Mutating a nanobody against ATP synthase F1 subunit epsilon

The target is ATP synthase F1 subunit epsilon from an unclassified Elusimicrobiota bacterium.

Target sequence: MNNTVLLEIISPDKVFFSGQVRSIICPSEDGALGVLPGHCPLIAHLKPGKLQVTDSGGKKEEFSIRGGFLQVDPHHVTIYTIPS

Starting nanobody, numbered sequentially: DVQLVESGGGLVQPGGSLRLSCAASGRTSSIAISGWFRQAPGKEREFVVAIVAGVPIYDAVSLEGRFTISRDNAKNTVYLQINSLRPEDTAVYYCASGRRFRGDRKITPEAMDYWGQGTLVTVSS

The two are predicted to dock like this:
């Protein structure tokens, strides 16, 4: 209903998060990168840092990652994080 | 806004197999986790298995390899294959789904947003 996109945060051996979100701010190589629902296709390299996620109800959450990469499709955002 | 309908329960002999189905309808794009719980007579509802992002998550009971979860995304249907059935598997099996999953938290009934009505599995002795 509201403008949201499915976010999955995964590694080769486990799932850290799955849910509909309003926005994602990622620690890309070139600085903070914002992803909103409907964002054009994108692949970006992520450095170690914090993901900032706004859930469907507007609540902000943070996830620490050790780097990885971001894959954006208009309805599905996947963050592939490096195993610790 | 999400409806879950289980099917496939019944009476089986020990050592037999069943395949349970859970068809989802409504706003299914909001579902992040789908799974199965069961409740034996006189016991609390317990987690059996779930699937998140295509990855199965098993409880200790499921570690014997007798339970296999799978998902058909085109049909919005989740399956539970139960092999080598034992009398202690007798229970009402519930399909459940949730809008959100965090990997650092236990999967509990309270974490689920939608429930089916349950399907009875009886393993005769």
């Amino acid at each position: 209903m509201n403008n949201t996109v499915l976010l999955e945060i995964i590694s080769p051996d486990k799932v850290f998060f799955s849910g509909q979100v309003r926005s994602i701010i990622c620690p890309s190589e070139d600085g903070a990168l914002g992803v909103l629902p409907g964002h054009c296709p994108l692949i970006a390299h992520l450095k170690p840092g914090k993901l900032q996620v706004t859930d469907s109800g507007g609540k902000k959450e943070e996830f620490s990652i050790r780097g990885g990469f971001l894959q954006v499709d208009p309805h599905h955002v996947t963050i592939y994080t490096i195993p610790s | 806004d999400v409806q879950l309908v289980e099917s496939g329960g019944g009476l089986v002999q020990p050592g037999g197999s069943l395949r349970l189905s859970c068809a989802a309808s409504g706003r299914t794009s909001s579902i992040a986790i789908s799974g199965w719980f069961r409740q034996a007579p006189g016991k609390e509802r317990e987690f059996v298995v779930a699937i998140v992002a295509g990855v199965p998550i098993y409880d200790a009971v499921s570690l014997e390899g007798r339970f296999t979860i799978s998902r058909d995304n085109a049909k919005n249907t989740v399956y539970l294959q139960i092999n080598s059935l034992r009398p202690e598997d007798t229970a009402v099996y519930y399909c459940a789904s949730g809008r959100r999953f965090r990997g650092d938290r236990k999967i509990t009934p309270e974490a689920m947003d939608y429930w089916g009505q349950g399907t009875l599995v009886t393993v005769s002795s």

All structures and binding effects here are computed and would need experiments to confirm them.

Mutant 1. Is S29P with R99Y a predicted upgrade over the starting sequence? Binder S29 (CDR1) grazes target Q20, and binder R99 (CDR3) grazes target S18, G19 and Q20. Result: No, it's a sideways move, and the start remains the parent sequence. P29 has no lasting contact, and Y99 brushes the same three residues, suggesting that neither old side chain contributes much.

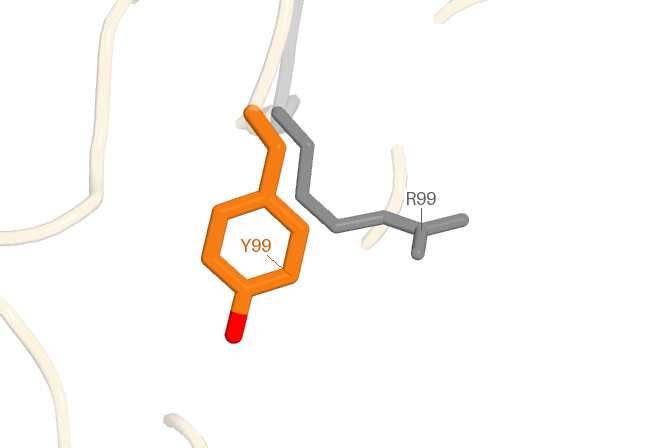
R99Y, with the old side chain gray and the new one orange; target residues, blue in the close-ups, are too distant to appear here. Here and below, any dashes link polar atoms that lie close in one sampled model; the discussion ignores those that don't recur across predictions.

Mutant 2. Does V52E with R102K give the target a stronger predicted partner? Binder V52 (CDR2) rests against target V15, while binder R102 lies on target F17 and F63 and forms a salt bridge with E61. Result: No, a weaker one. The mutant has no reliable binding pose. Lysine keeps the positive charge, so a carboxylate beside hydrophobic V15 is the likelier problem.

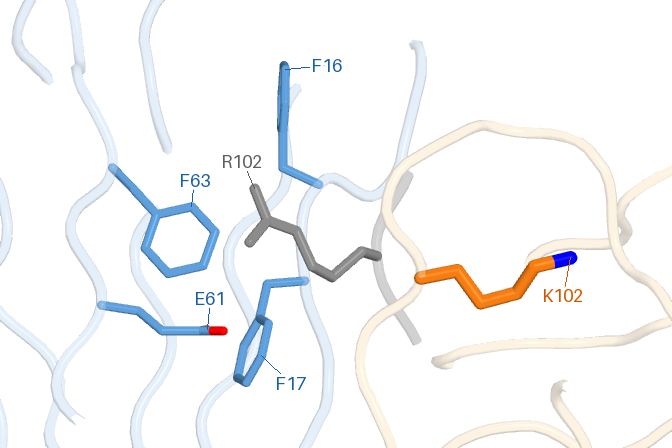
R102K laid onto the parent's pose, with target F16, F17, E61 and F63.

Mutant 3. Would V52P with R102G be expected to bind better or worse than the parent sequence? The same contacts are at stake, with target V15, F17, F63 and E61. Result: Worse. The model cannot place this mutant with confidence. Proline may distort CDR2, and glycine leaves nothing to cover the aromatic rings; either could be responsible.

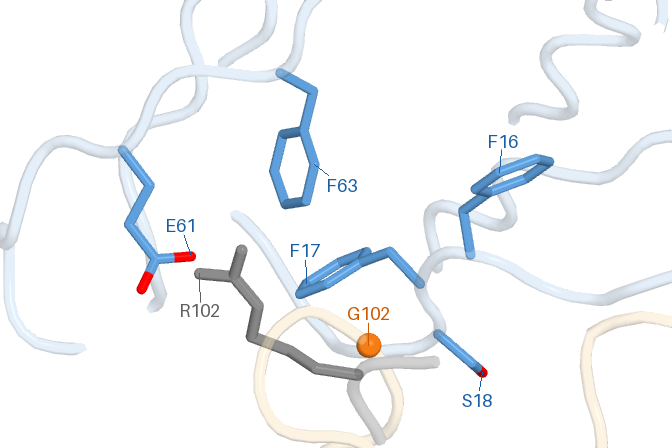
R102G laid onto the parent's pose, with target F16, F17, S18, E61 and F63.

Mutant 4. Is S29R with F101V a predicted upgrade? Binder S29 only skims target Q20, while binder F101 presses on target V15 and shares a backbone hydrogen bond with S18. Result: No, it's a downgrade. No dependable pose emerges. Valine could still make the backbone bond, so the missing ring may matter, although S29R cannot be excluded.

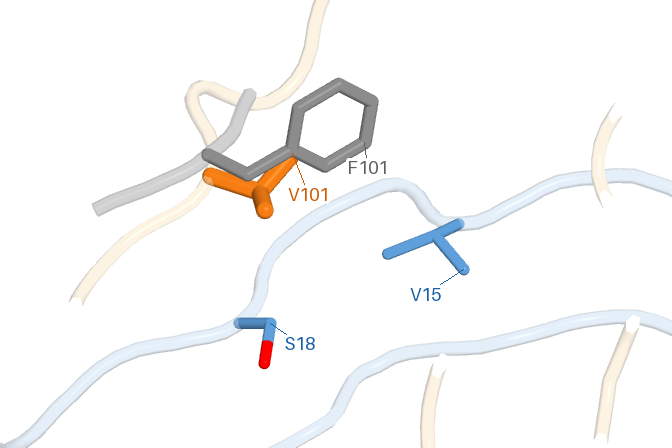
F101V, with target V15 and S18.

Mutant 5. Does V55R give the target a stronger predicted partner? Binder V55, in CDR2, contacts only target V15. Result: Yes, a much stronger one, and it becomes the parent sequence. R55 lies against target I10 and V15 and hydrogen-bonds to the backbone of S11 and K14. Arginine probably suits this spot because its long stem covers hydrophobic surface while its tip donates hydrogen bonds to backbone carbonyls.

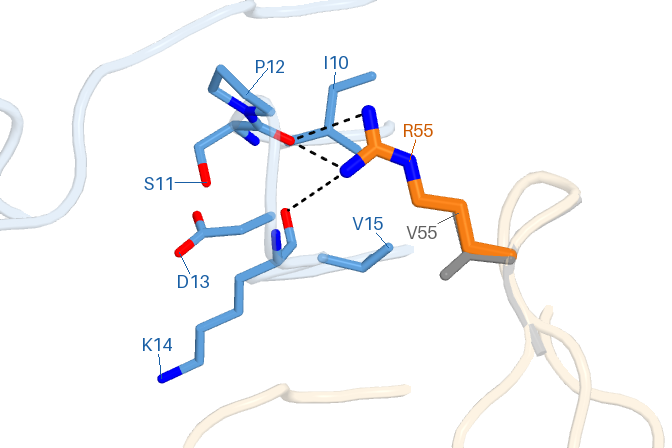
V55R, with target I10, S11, P12, D13, K14 and V15.

Mutant 6. Would V52F be expected to bind better or worse than the new parent? Binder V52 sits against target V15. Result: Much worse. The pose becomes uncertain. Phenylalanine is hydrophobic too, so this single mutation suggests that there is little room for a larger side chain.

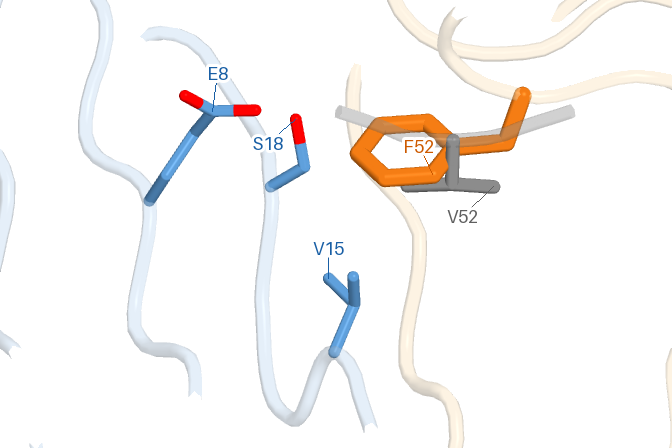
V52F, with target E8, V15 and S18.

Mutant 7. Is R55T with F101D a predicted upgrade? Binder R55 touches target I10 and V15 and bonds to the loop backbone; binder F101 contacts target V15 and S18. Result: No, it's a large downgrade. There is no trustworthy pose. Threonine is probably too short to replace arginine's bonds, and aspartate puts a charge where a ring covered V15.

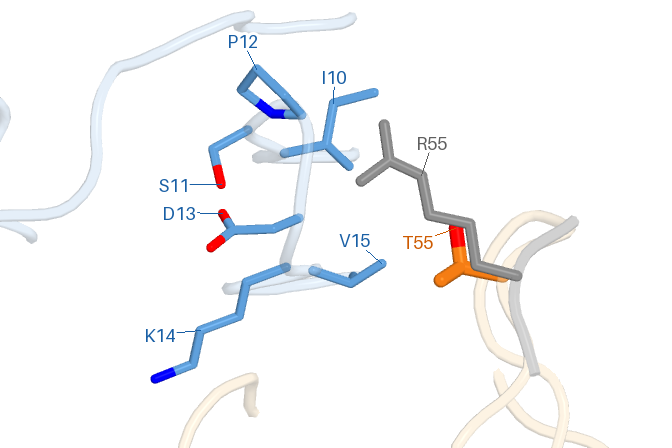
R55T laid onto the parent's pose, with target I10 through V15.

Mutant 8. Does A32N with R55I give the target a stronger predicted partner? Binder A32, in CDR1, nestles against target S18, and binder R55 holds the stretch from target I10 to V15. Result: No, a far weaker one. The model settles on no convincing pose. Isoleucine has no side-chain hydrogen-bond donors, and asparagine may crowd S18.

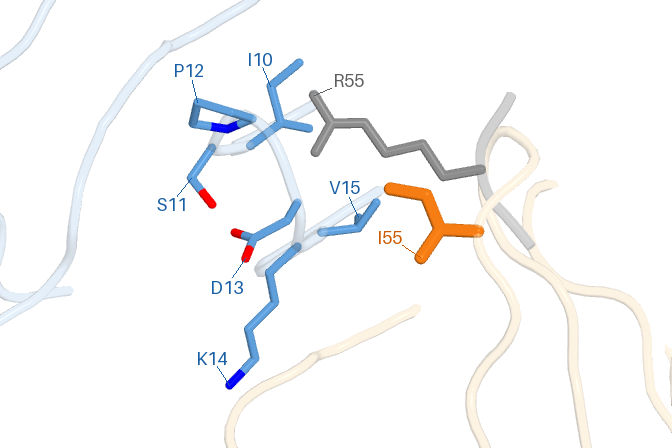
R55I, with target I10 through V15.

Mutant 9. Would S30Q with R100K be expected to bind better or worse? Binder S30 has no stable contact, while binder R100 lies on target F17 and pairs with E61. Result: Better, and both mutations enter the parent sequence. Q30 brushes target Q20. K100 stays on F17 and forms salt bridges with both target D55 and E61, despite the nearby positive charge of target K59. The extra bridge may explain the gain, but neither mutation is tested alone.

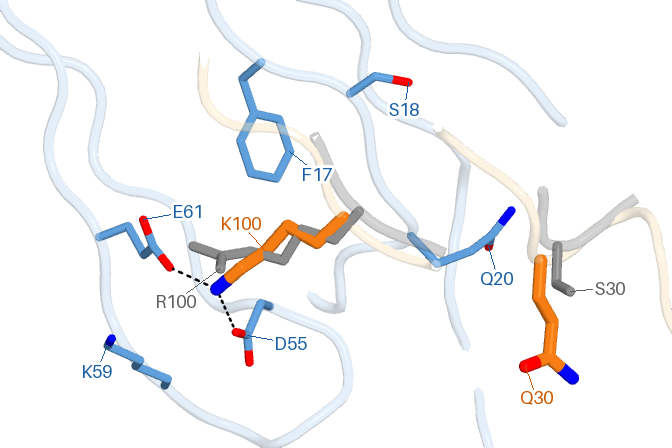
R100K and S30Q, with target F17, S18, Q20, D55, K59 and E61.

Mutant 10. Is R55F with G103S a predicted upgrade? Binder R55 hydrogen-bonds to the backbone of target S11 and K14, and binder G103 shares a backbone bond with target F16. Result: No, it's a downgrade. F55 spreads over target I10 and P12 through V15 but makes neither hydrogen bond, and binder A53 loses its contact with V15. S103 keeps the backbone bond and also leans on F16. Broader contact apparently does not make up for arginine's polar tip, though serine may share the blame.

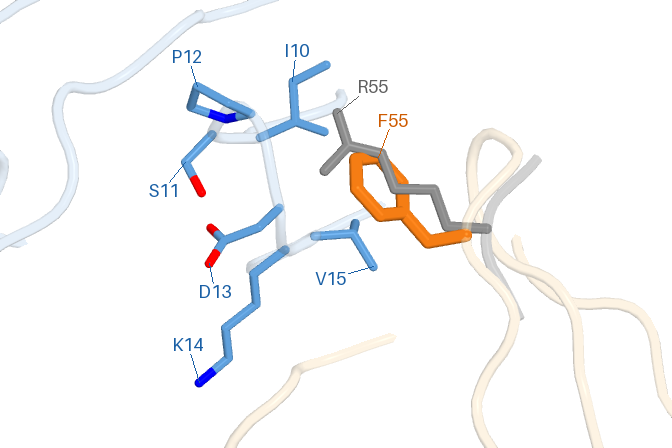
R55F, with target I10 through V15.

Mutant 11. Does R102W with G103S give the target a stronger predicted partner? Binder R102 now rests on target F17 and E61, forming a salt bridge with the latter, and binder G103 bonds to target F16. Result: No, a far weaker one. W102 touches F17, E61 and F63 without the bridge, and S103 again bonds to and leans on F16. Elsewhere, binder R55 loses target I10, and binder K100 loses its bridge to E61. The added bulk may shift the whole nanobody.

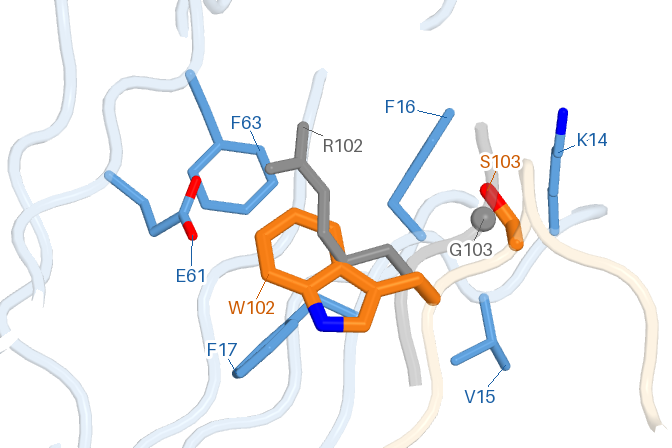
R102W and G103S, with target K14, V15, F16, F17, E61 and F63.

Mutant 12. Would R55W be expected to bind better or worse? Binder R55 covers target I10 and V15 and bonds to the backbone at S11 and K14. Result: Much worse. W55 touches target P12, D13 and V15, but the I10 contact and the hydrogen bonds disappear, and binder A53 comes off V15. A rigid ring system seems unable to reproduce arginine's reach and bonding.

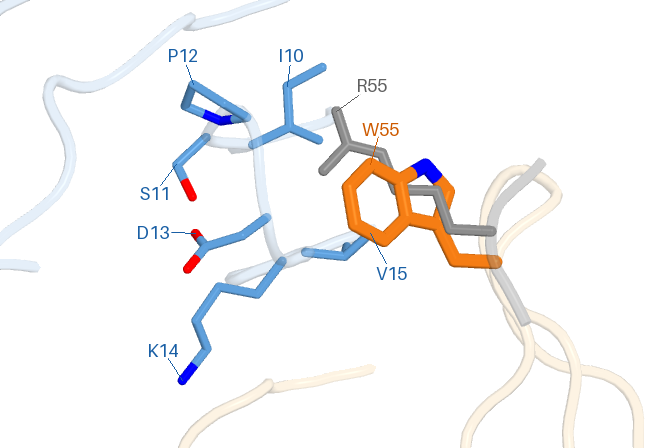
R55W, with target I10 through V15.

Mutant 13. Is R55I with K100D a predicted upgrade? Binder R55 grips the target around I10 and V15, while binder K100 lies on target F17 and bridges to D55 and E61. Result: No, it's a large downgrade. I55 retains only V15, which binder A53 no longer touches, and D100 merely skims target S18 and G19. Both sets of polar contacts are gone, and the acidic patch probably repels aspartate.

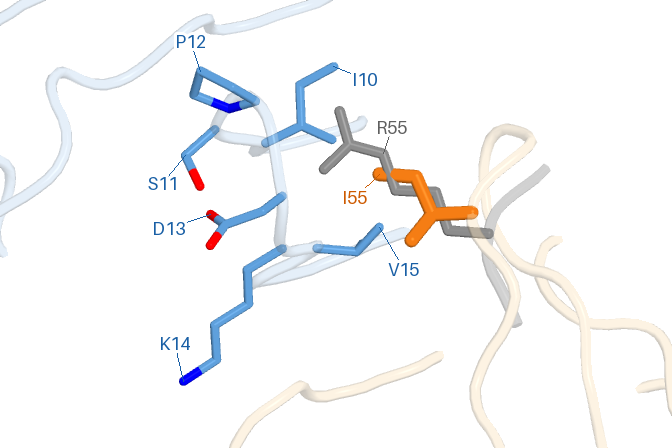
R55I, with target I10 through V15.

Mutant 14. Does K100N with R102T give the target a stronger predicted partner? Binder K100 and R102 both lie on target F17 and pair with E61, and K100 also pairs with target D55. Result: No, a far weaker one. N100 only grazes target F17, S18 and G19, and T102 only grazes F16, F17 and E61. Binder R105 picks up a salt bridge to E61, which apparently cannot offset the lost charges and looser fit on F17.

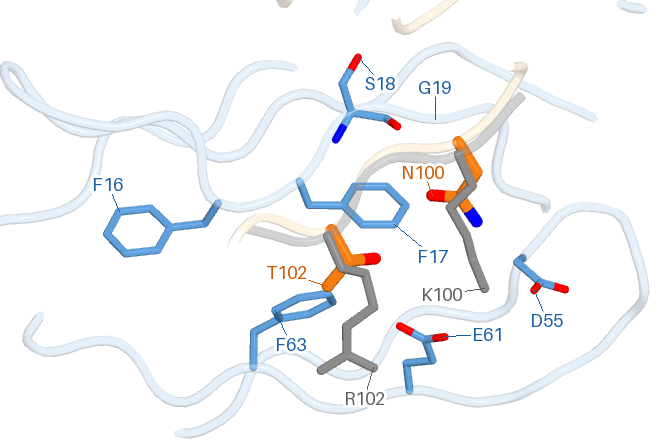
K100N and R102T, with target F16, F17, S18, G19, D55, E61 and F63.

Mutant 15. Would A32Q with V52W be expected to bind better or worse? Binder A32 and V52 sit against target S18 and V15, respectively. Result: Much worse. No credible pose is found. Both replacements are larger, so crowding is plausible, as with V52F.

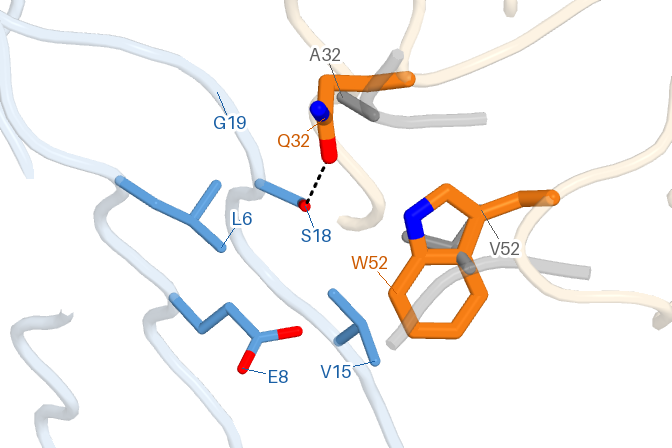
A32Q and V52W, with target L6, E8, V15, S18 and G19.

Mutant 16. Is S29T with R102V a predicted upgrade? In the current parent, binder S29 makes a backbone hydrogen bond with target Q20, and binder R102 contacts target F17 and bridges to E61. Result: Yes, it's an upgrade, and both mutations are kept. T29 just brushes Q20, V102 fits against target F17 and F63, and binder R105 takes over the bridge to E61. A compact hydrophobic side chain may suit these rings while K100 and R105 supply the charge, though the two mutations' effects cannot be separated.

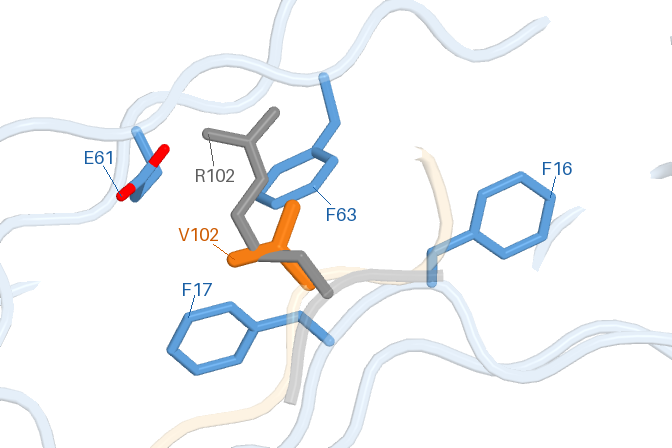
R102V, with target F16, F17, E61 and F63.

Mutant 16 is the best design overall and is predicted to bind far better than the start. It carries S29T, S30Q, V55R, R100K and R102V.

Final sequence: DVQLVESGGGLVQPGGSLRLSCAASGRTTQIAISGWFRQAPGKEREFVVAIVAGRPIYDAVSLEGRFTISRDNAKNTVYLQINSLRPEDTAVYYCASGRKFVGDRKITPEAMDYWGQGTLVTVSS

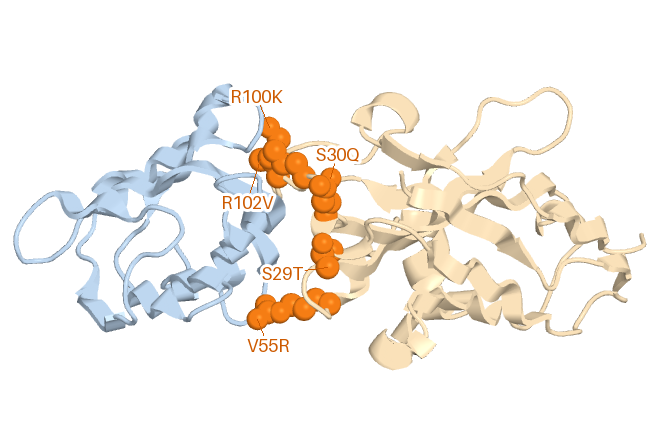
The final complex, with the target pale blue, the binder pale orange and the side chains that differ from the start as orange spheres.

The predictions favor a binder that covers target V15 and F17 and secures those hydrophobic contacts with polar ones. The clearest preference is for arginine at binder position 55, lying on target I10 and V15 and bonding to the nearby backbone, at S11 and P12 in the final model.

In CDR3, the models favor a positive residue at 100, facing target D55 and E61, with binder R105 also reaching E61. Position 102 need not be charged, since valine sits well on target F17 and F63. Binder F101 covers target V15, and it and G103 pair through their backbones with target S18 and F16. Small side chains appear to suit binder positions 32 and 52, while 29 and 30 lie at the margin.

The predictions disfavor bulk at 52 and aromatic or short side chains at 55. On evidence from paired mutations only, they also argue against enlarging A32 or G103, removing the ring at 101 or the positive charge at 100, placing tryptophan at 102, and putting an acid beside target V15.